Substitution by substitution: a nanobody against the tmx3a thioredoxin domain

The target is the thioredoxin domain of the zebrafish protein disulfide-isomerase tmx3a: YVEGLDDKFTEFRQNELWLVEFYAPWCAYCHTFEPVWTEVGAELKSLGSPVNVGKIDTTAHTSIATEFNIRGYPTIKLFKGDLSFDYKGPRTKDGIIEFTNRVSG

The starting binder is a nanobody (VHH): QVQLVESGGGLVQAGGSLRLSCAASGRTSSIAVMGWFRQAPGKERDIVAAIIRSDGRTYYADSVKGRFTISRDNAKNTVYLQMNSLKPEDTAVYYCNAAIADRSENYLRASWGQGTQVTVSS

In silico complex, binder last:
Amino acid sequence: YVEGLDDKFTEFRQNELWLVEFYAPWCAYCHTFEPVWTEVGAELKSLGSPVNVGKIDTTAHTSIATEFNIRGYPTIKLFKGDLSFDYKGPRTKDGIIEFTNRVSG
Amino acid sequence: QVQLVESGGGLVQAGGSLRLSCAASGRTSSIAVMGWFRQAPGKERDIVAAIIRSDGRTYYADSVKGRFTISRDNAKNTVYLQMNSLKPEDTAVYYCNAAIADRSENYLRASWGQGTQVTVSS
């Protein structure tokens, strides 16, 4: 389960854990990655994780790209309160979930 | 790296036309997508149009469909934005954007121009 996010994300994320993909609709690498991101959302939900999973089209929400210094696509970040953490590992379900569990726990 | 230089902005009356140009230089063979974004005073920077280098597919924001046309000259590494039937709400700084492929990381990096002002008077 992956929630589509907009500019209000900066207001909603306080006191919550968010794992977010920053993407562009014309990005071929983002399109190839989409099935993996869907699996991440589904698996975290099935495990009962408190981490919310979302994605943001940063071409439609460019203030978000500026605020979080998004320089390319796709970018994956975990938000833990006021802190953010970049995922720079392989774009695999297992890699992303391991990162998420380690950083959020 | 890729450098982007916009030109063609200016002042025009409502109903008029302008043509923006964006010339890319540097390592332009890695460019996968070029496009235009705009930022009006007090507003966020929004997509206007994009064109995919490999096959020429185009994308347009709903607010500009039918009035704006993006096109390319691959030999000059240049994209154009033809803006017709201009309205005061089209007033903004227009930014050229390029998405640059890094195939070793399966990643598109964004590159931006400095922007060109378009002002549409009523």

The site on the target takes in loop residues Trp26, Cys27, Thr59, Ile70 to Pro74 and Arg91, helical residues Ala28, Tyr29, Thr62 and Ser63, and Thr75 on a strand. Numbering runs sequentially along each chain, with no antibody scheme.

All structures and binding effects here are computed, not measured. Each candidate is compared with the template, meaning the best design so far. At first that is the starting nanobody, which the model cannot place on the target with confidence.

What does Y107E/L108Y/R109N do? It rewrites three neighbouring residues in the binder's CDR3 loop, none with known contacts, and swaps a positive charge for a negative one.

Result: The candidate underperforms in silico. Its placement is also uncertain, so no single substitution can be blamed.

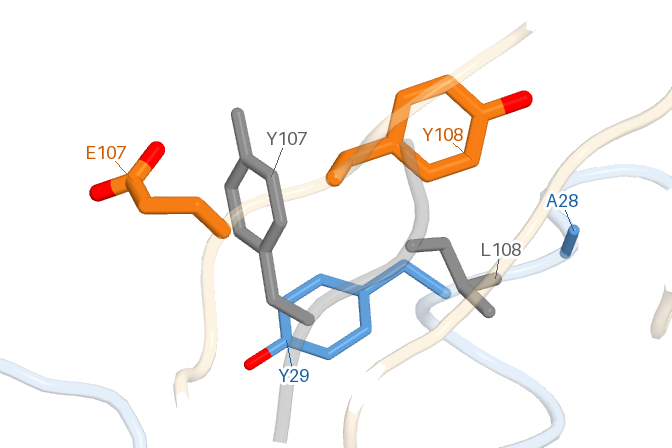
L108Y and Y107E near the target's Ala28 and Tyr29, with the old binder overlaid on the new pose, old side chains in gray, new ones in orange and target residues in blue. Each close-up shows one of several predicted models, with close polar atoms joined by dashes; the discussion ignores those that don't recur across predictions.

What about N106G, which strips the side chain from Asn106, another CDR3 residue with no established partner?

Result: It ranks lower. Glycine generally loosens a loop, but there is no trustworthy complex in which to check whether that matters.

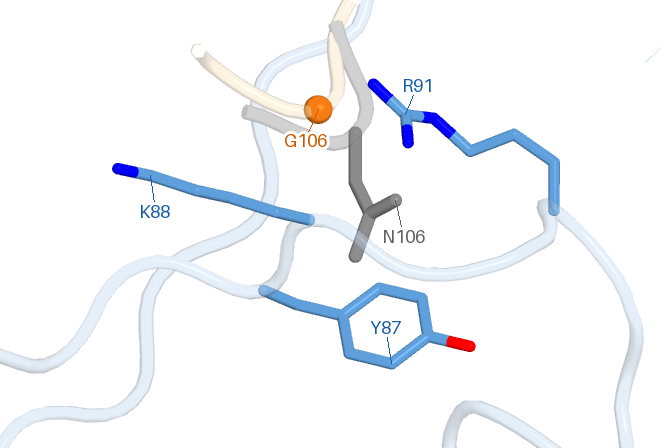
N106G with the target's Tyr87, Lys88 and Arg91, the old binder superimposed on the new pose.

How does Y107L fare? The binder's Tyr107, with no dependable contacts, trades its ring and hydroxyl for a branched hydrocarbon.

Result: The predicted effect is negative. The binding mode stays unresolved, leaving no structural explanation.

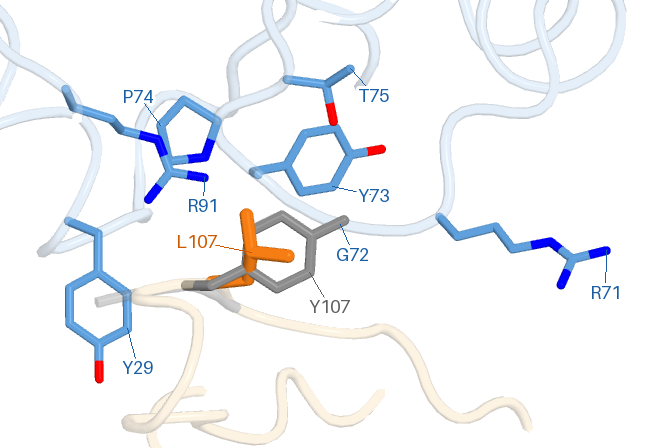
Y107L among target residues including Gly72, Tyr73 and Pro74.

Does D102M change anything? It replaces a CDR3 aspartate, whose partners are unknown, with a neutral, flexible methionine.

Result: The ranking is about level, and the nanobody still has no settled position. The template stays.

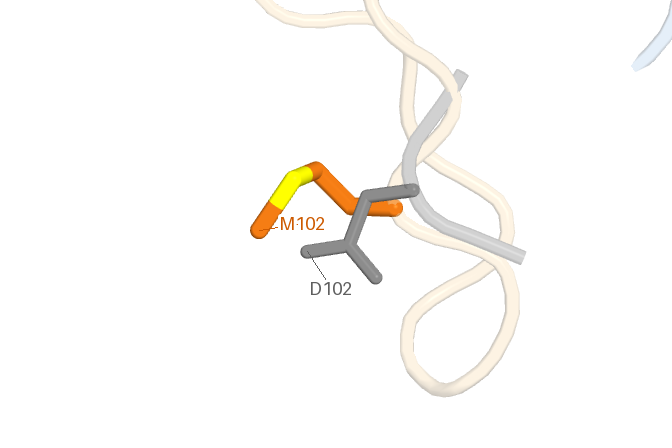
D102M, with no target residue near enough to draw.

What comes of D102Y/L108P/R109P? None of these CDR3 residues has defined contacts, and the candidate gives the loop an aromatic ring and two consecutive prolines.

Result: This one ranks lower and remains unplaced. Prolines restrict the backbone and cannot donate a backbone hydrogen bond, but their effect is inseparable from the tyrosine's.

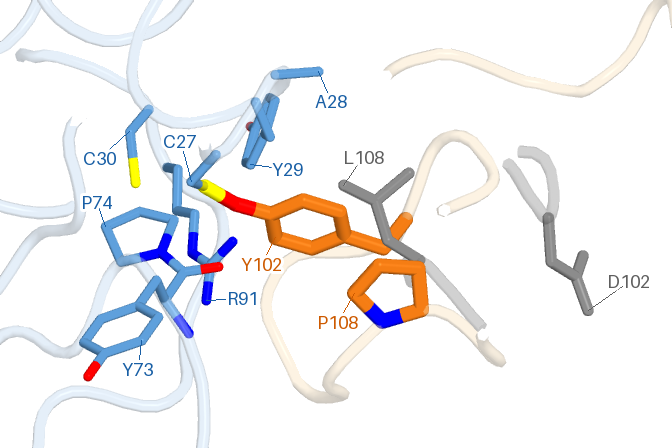
L108P and D102Y near the target's Cys27, Tyr29 and Tyr73, with the old binder overlaid on the new pose.

And V33P/D102R/Y107F? Again without known contacts, it puts proline in CDR1, reverses the charge at binder position 102 and removes the hydroxyl at 107.

Result: In silico it underperforms. No reliable complex emerges to say why.

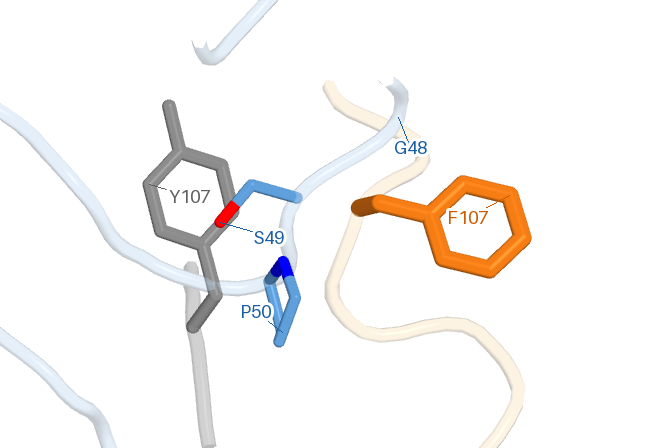
Y107F beside the target's Gly48, Ser49 and Pro50, the old binder superimposed on the new pose.

What happens with A99D? Ala99, near the start of the binder's CDR3 and without an assigned contact, becomes a short, acidic aspartate.

Result: The predicted effect is large and positive, and this candidate becomes the template. The model now places the nanobody with confidence, with Asp99 hydrogen bonding to the target's Trp26. A carboxylate can accept a bond from tryptophan's ring NH, which alanine's methyl group cannot, and this probably helps fix the orientation.

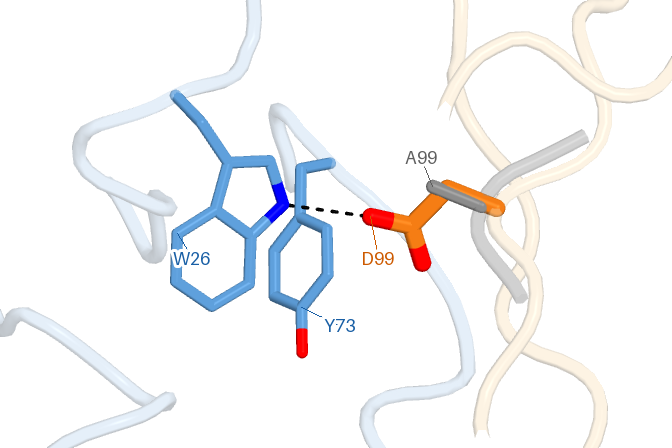
A99D with the target's Trp26 and Tyr73.

What does N106G do in this background? The binder's Asn106 now rests against the target's Tyr29, while its backbone hydrogen bonds to the target's Arg91.

Result: It ranks far lower, and the pose becomes uncertain. Glycine gives up the side-chain packing and adds flexibility, which may be too costly with the rest of the loop as it stands.

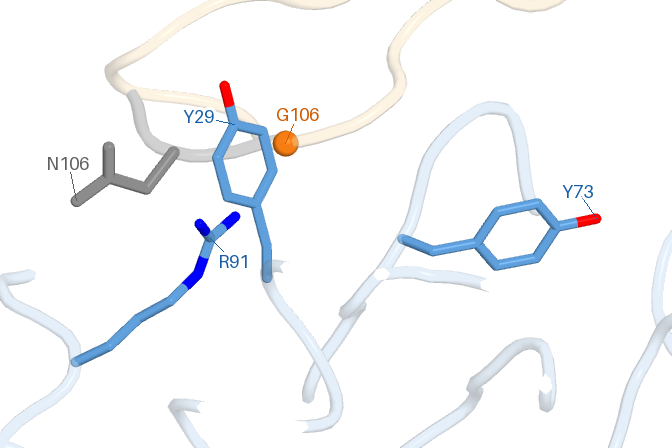
N106G near the target's Tyr29, Tyr73 and Arg91.

How does L108W compare? The binder's Leu108 lies against the target's Cys27 and Tyr29, and shares a backbone-to-backbone hydrogen bond with its Tyr73.

Result: Tryptophan underperforms badly in silico, with no dependable placement. Its rigid double ring is probably too bulky to fit while the two backbones stay within bonding distance.

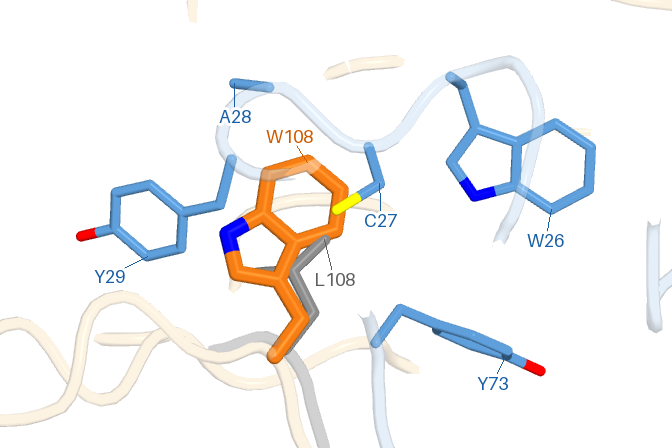
L108W among the target's Trp26, Cys27, Tyr29 and Tyr73.

What is the effect of A110H? The binder's Ala110 touches the target through a main-chain hydrogen bond with the backbone of Arg71.

Result: The predicted effect is strongly negative, and the model no longer settles on a complex. Histidine has the same backbone groups, so the likely trouble is its stiff, polar ring, which may sit poorly by the target's Arg71 and Tyr73.

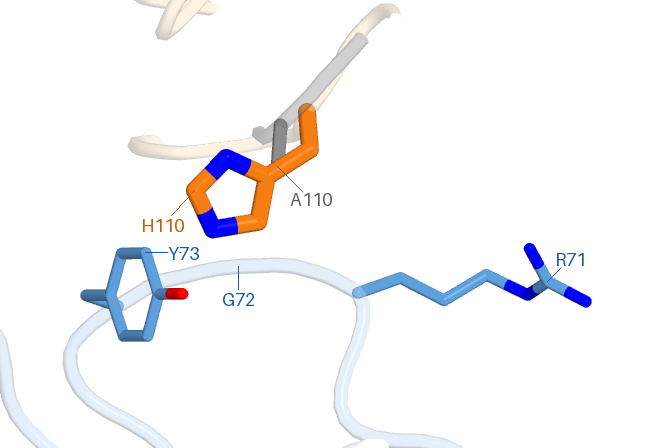
A110H with the target's Arg71, Gly72 and Tyr73, the variant overlaid on the template's pose.

What about N106T? Threonine keeps a small polar side chain where the binder's Asn106 meets the target's Tyr29 and bonds through its backbone to Arg91.

Result: The candidate falls far down the ranking and loses its defined pose. Threonine branches right next to the backbone, and may disfavor the loop shape that reaches Arg91.

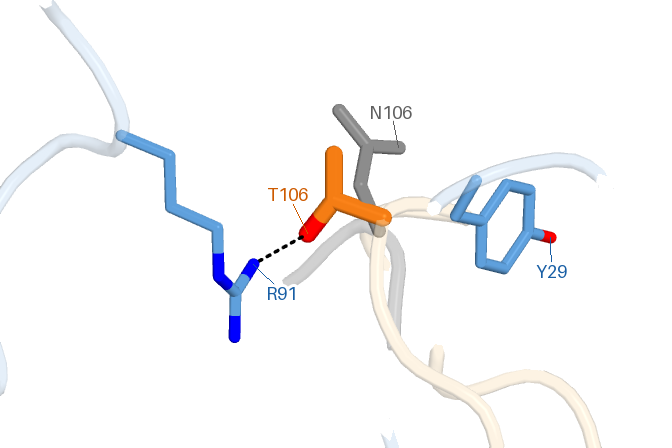
N106T with the target's Tyr29 and Arg91.

How does Y107E do by itself? The binder's Tyr107 lies across the target's Gly72, Tyr73 and Pro74, and hydrogen bonds to the Gly72 backbone.

Result: It underperforms by a wide margin in silico, and the placement is no longer reliable. Glutamate offers no ring to cover this largely nonpolar patch, and burying its charge there would probably be costly.

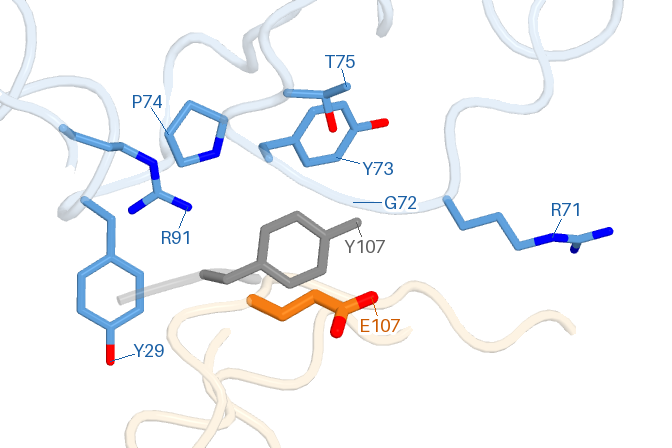
Y107E near the target's Gly72, Tyr73 and Pro74, the variant superimposed on the template's pose.

What does A50L bring? Ala50, in the binder's CDR2, sits against the target's Trp26, and leucine is a larger nonpolar residue.

Result: It ranks much lower, with no convincing complex. The likely reason is crowding: alanine leaves room for the tryptophan ring, and leucine would take some of that room.

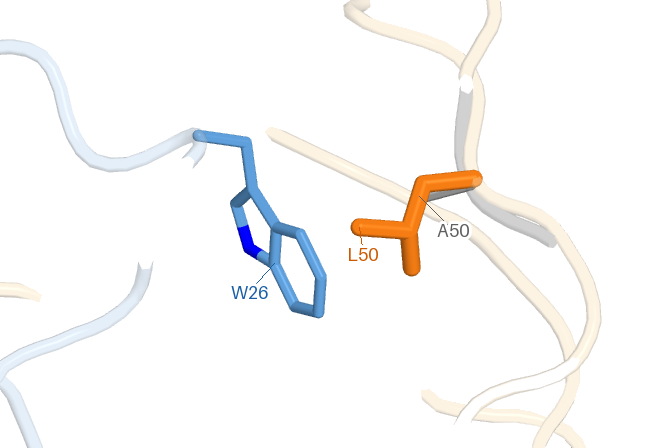
A50L and the target's Trp26, the variant overlaid on the template's pose.

How does D102N turn out? The binder's Asp102 only grazes the target's Tyr29, and asparagine keeps its shape while removing its charge.

Result: The predicted effect is large and negative, and confidence in the pose is lost. So faint a contact does not explain this. The aspartate might support the loop's conformation in this template, but that is a guess.

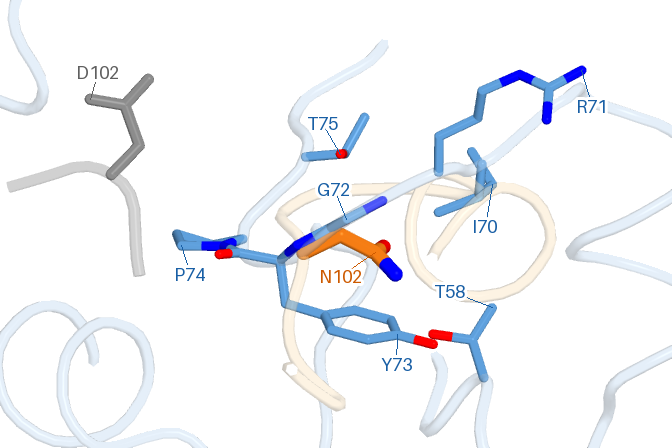
D102N with target residues including Arg71, Gly72 and Tyr73, the variant superimposed on the template's pose.

And next door, R103D? The binder's Arg103 also just brushes the target's Tyr29, and the substitution reverses its charge.

Result: This candidate ranks lower, even though Asp103 forms a hydrogen bond to Tyr29. The contacts do not account for the drop, and a new hydrogen bond evidently does not guarantee better predicted binding.

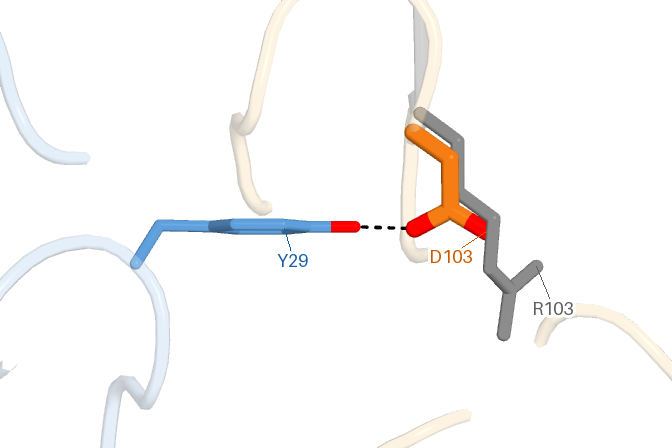
R103D with the target's Tyr29.

What follows from D55G/D99A/R109E? In the binder, Asp55 of CDR2 has no consistent contact, Asp99 hydrogen bonds to the target's Trp26, and Arg109 skims the target's Arg71 and Gly72.

Result: The combination heavily underperforms in silico, and the nanobody docks differently. Gly55 and Ala99 make no lasting contact, while Glu109 only grazes Trp26. Losing Asp99 is the obvious suspect, given its earlier effect, although the other substitutions may contribute.

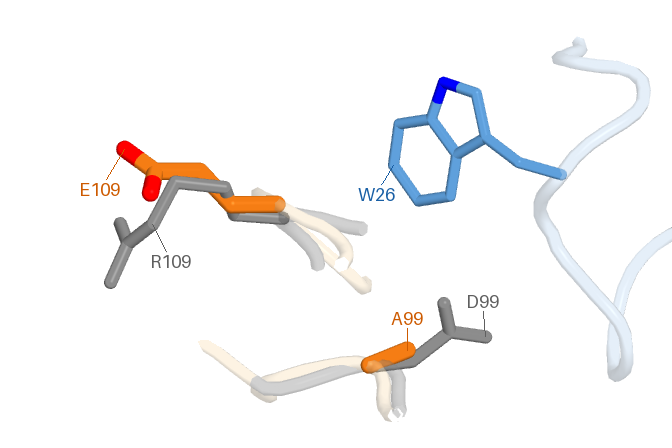
D99A and R109E with the target's Trp26, the old binder overlaid on the new pose.

What does N106G/L108M/A110M do? The binder's Asn106 contacts the target's Tyr29 and Arg91, Leu108 rests on Cys27 and Tyr29 and pairs with the Tyr73 backbone, and Ala110 pairs with the Arg71 backbone.

Result: It outperforms the template in silico and replaces it. All these backbone hydrogen bonds survive, though Gly106 no longer leans on Tyr29. Met108 keeps leucine's contacts and adds packing on Tyr73, and Met110 lies against Arg71 and Tyr73. Elsewhere in the binder, Asp99 gains a hydrogen bond and packing with Tyr73, while Phe37 loses its packing on Trp26.

Methionine is unbranched and flexible, so it can plausibly fit where the rings of tryptophan and histidine did not. Neither methionine is tested alone, so the credit belongs to the set. N106G by itself ranked far lower on the same template, showing how much a substitution can depend on its neighbours.

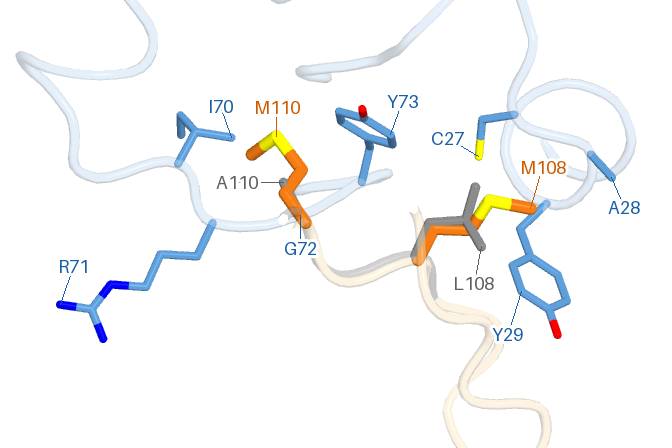
L108M and A110M among the target's Cys27, Tyr29, Arg71 and Tyr73.

How does E105I fare? The binder's Glu105 hydrogen bonds to the target's Arg91 through its backbone, and isoleucine replaces its acidic side chain with a nonpolar one.

Result: The predicted effect is positive, and the substitution is carried forward. Ile105 makes the same backbone bond and no new contact, so the interface does not explain the gain. Isoleucine may favor a suitable loop conformation.

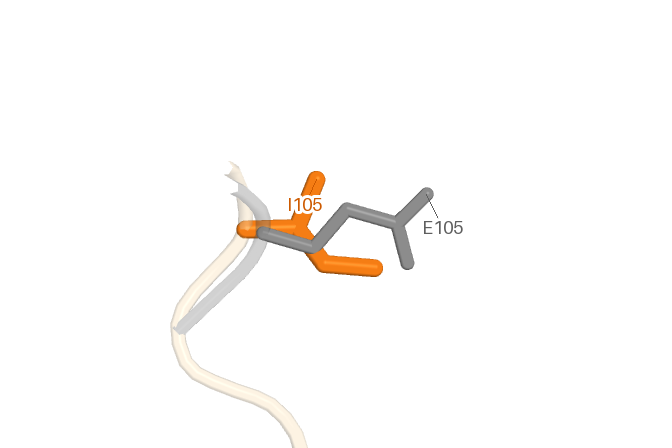
E105I, with no target residue within drawing range.

The best design overall is A99D/E105I/N106G/L108M/A110M. It ranks far higher than the start, although its predicted interface is only moderately confident.

Its sequence is: QVQLVESGGGLVQAGGSLRLSCAASGRTSSIAVMGWFRQAPGKERDIVAAIIRSDGRTYYADSVKGRFTISRDNAKNTVYLQMNSLKPEDTAVYYCNADIADRSIGYMRMSWGQGTQVTVSS

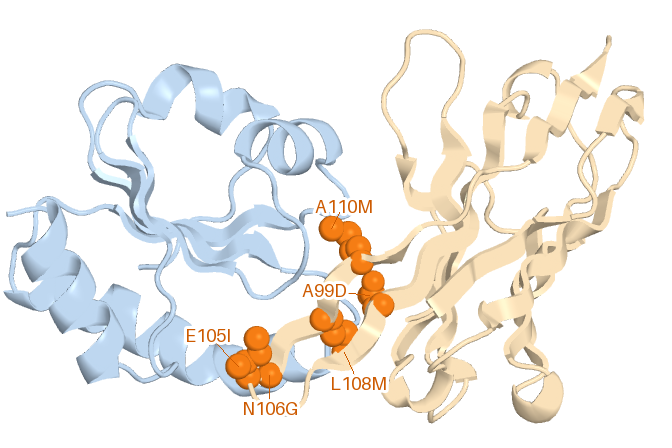
The whole final complex, with the target in pale blue, the binder in pale orange and side chains that differ from the start as orange spheres.

So what does this target want? The predictions favor a binder that surrounds the target's Trp26 and engages its Tyr73. Aspartate at binder position 99 hydrogen bonds to both and has the clearest support of any substitution. Val33, Ile47, Ala50, Ile52 and Tyr59 of the binder pack around Trp26, with small alanine preferred over leucine at 50.

The predictions also favor a CDR3 whose backbone bonds to the target, with positions 105 and 106 reaching Arg91, 108 reaching Tyr73 and 110 reaching Arg71. They prefer isoleucine to glutamate at 105, tyrosine at 107 to cover the target's Gly72 and Tyr73, and flexible nonpolar methionines at 108 and 110, tested together with glycine at 106. The binder's Ala101 touches the target's Tyr29, and framework residues Phe37, Glu44 and Arg45 meet the patch formed by the target's Thr59, Thr62 and Ser63, though none of these binder positions is varied.

On the same computed evidence, the binder should avoid tryptophan at 108, histidine at 110, a negative charge at 107 or 103, and glycine or threonine at 106 as a lone change. Asp102 is best kept too, however little it appears to touch.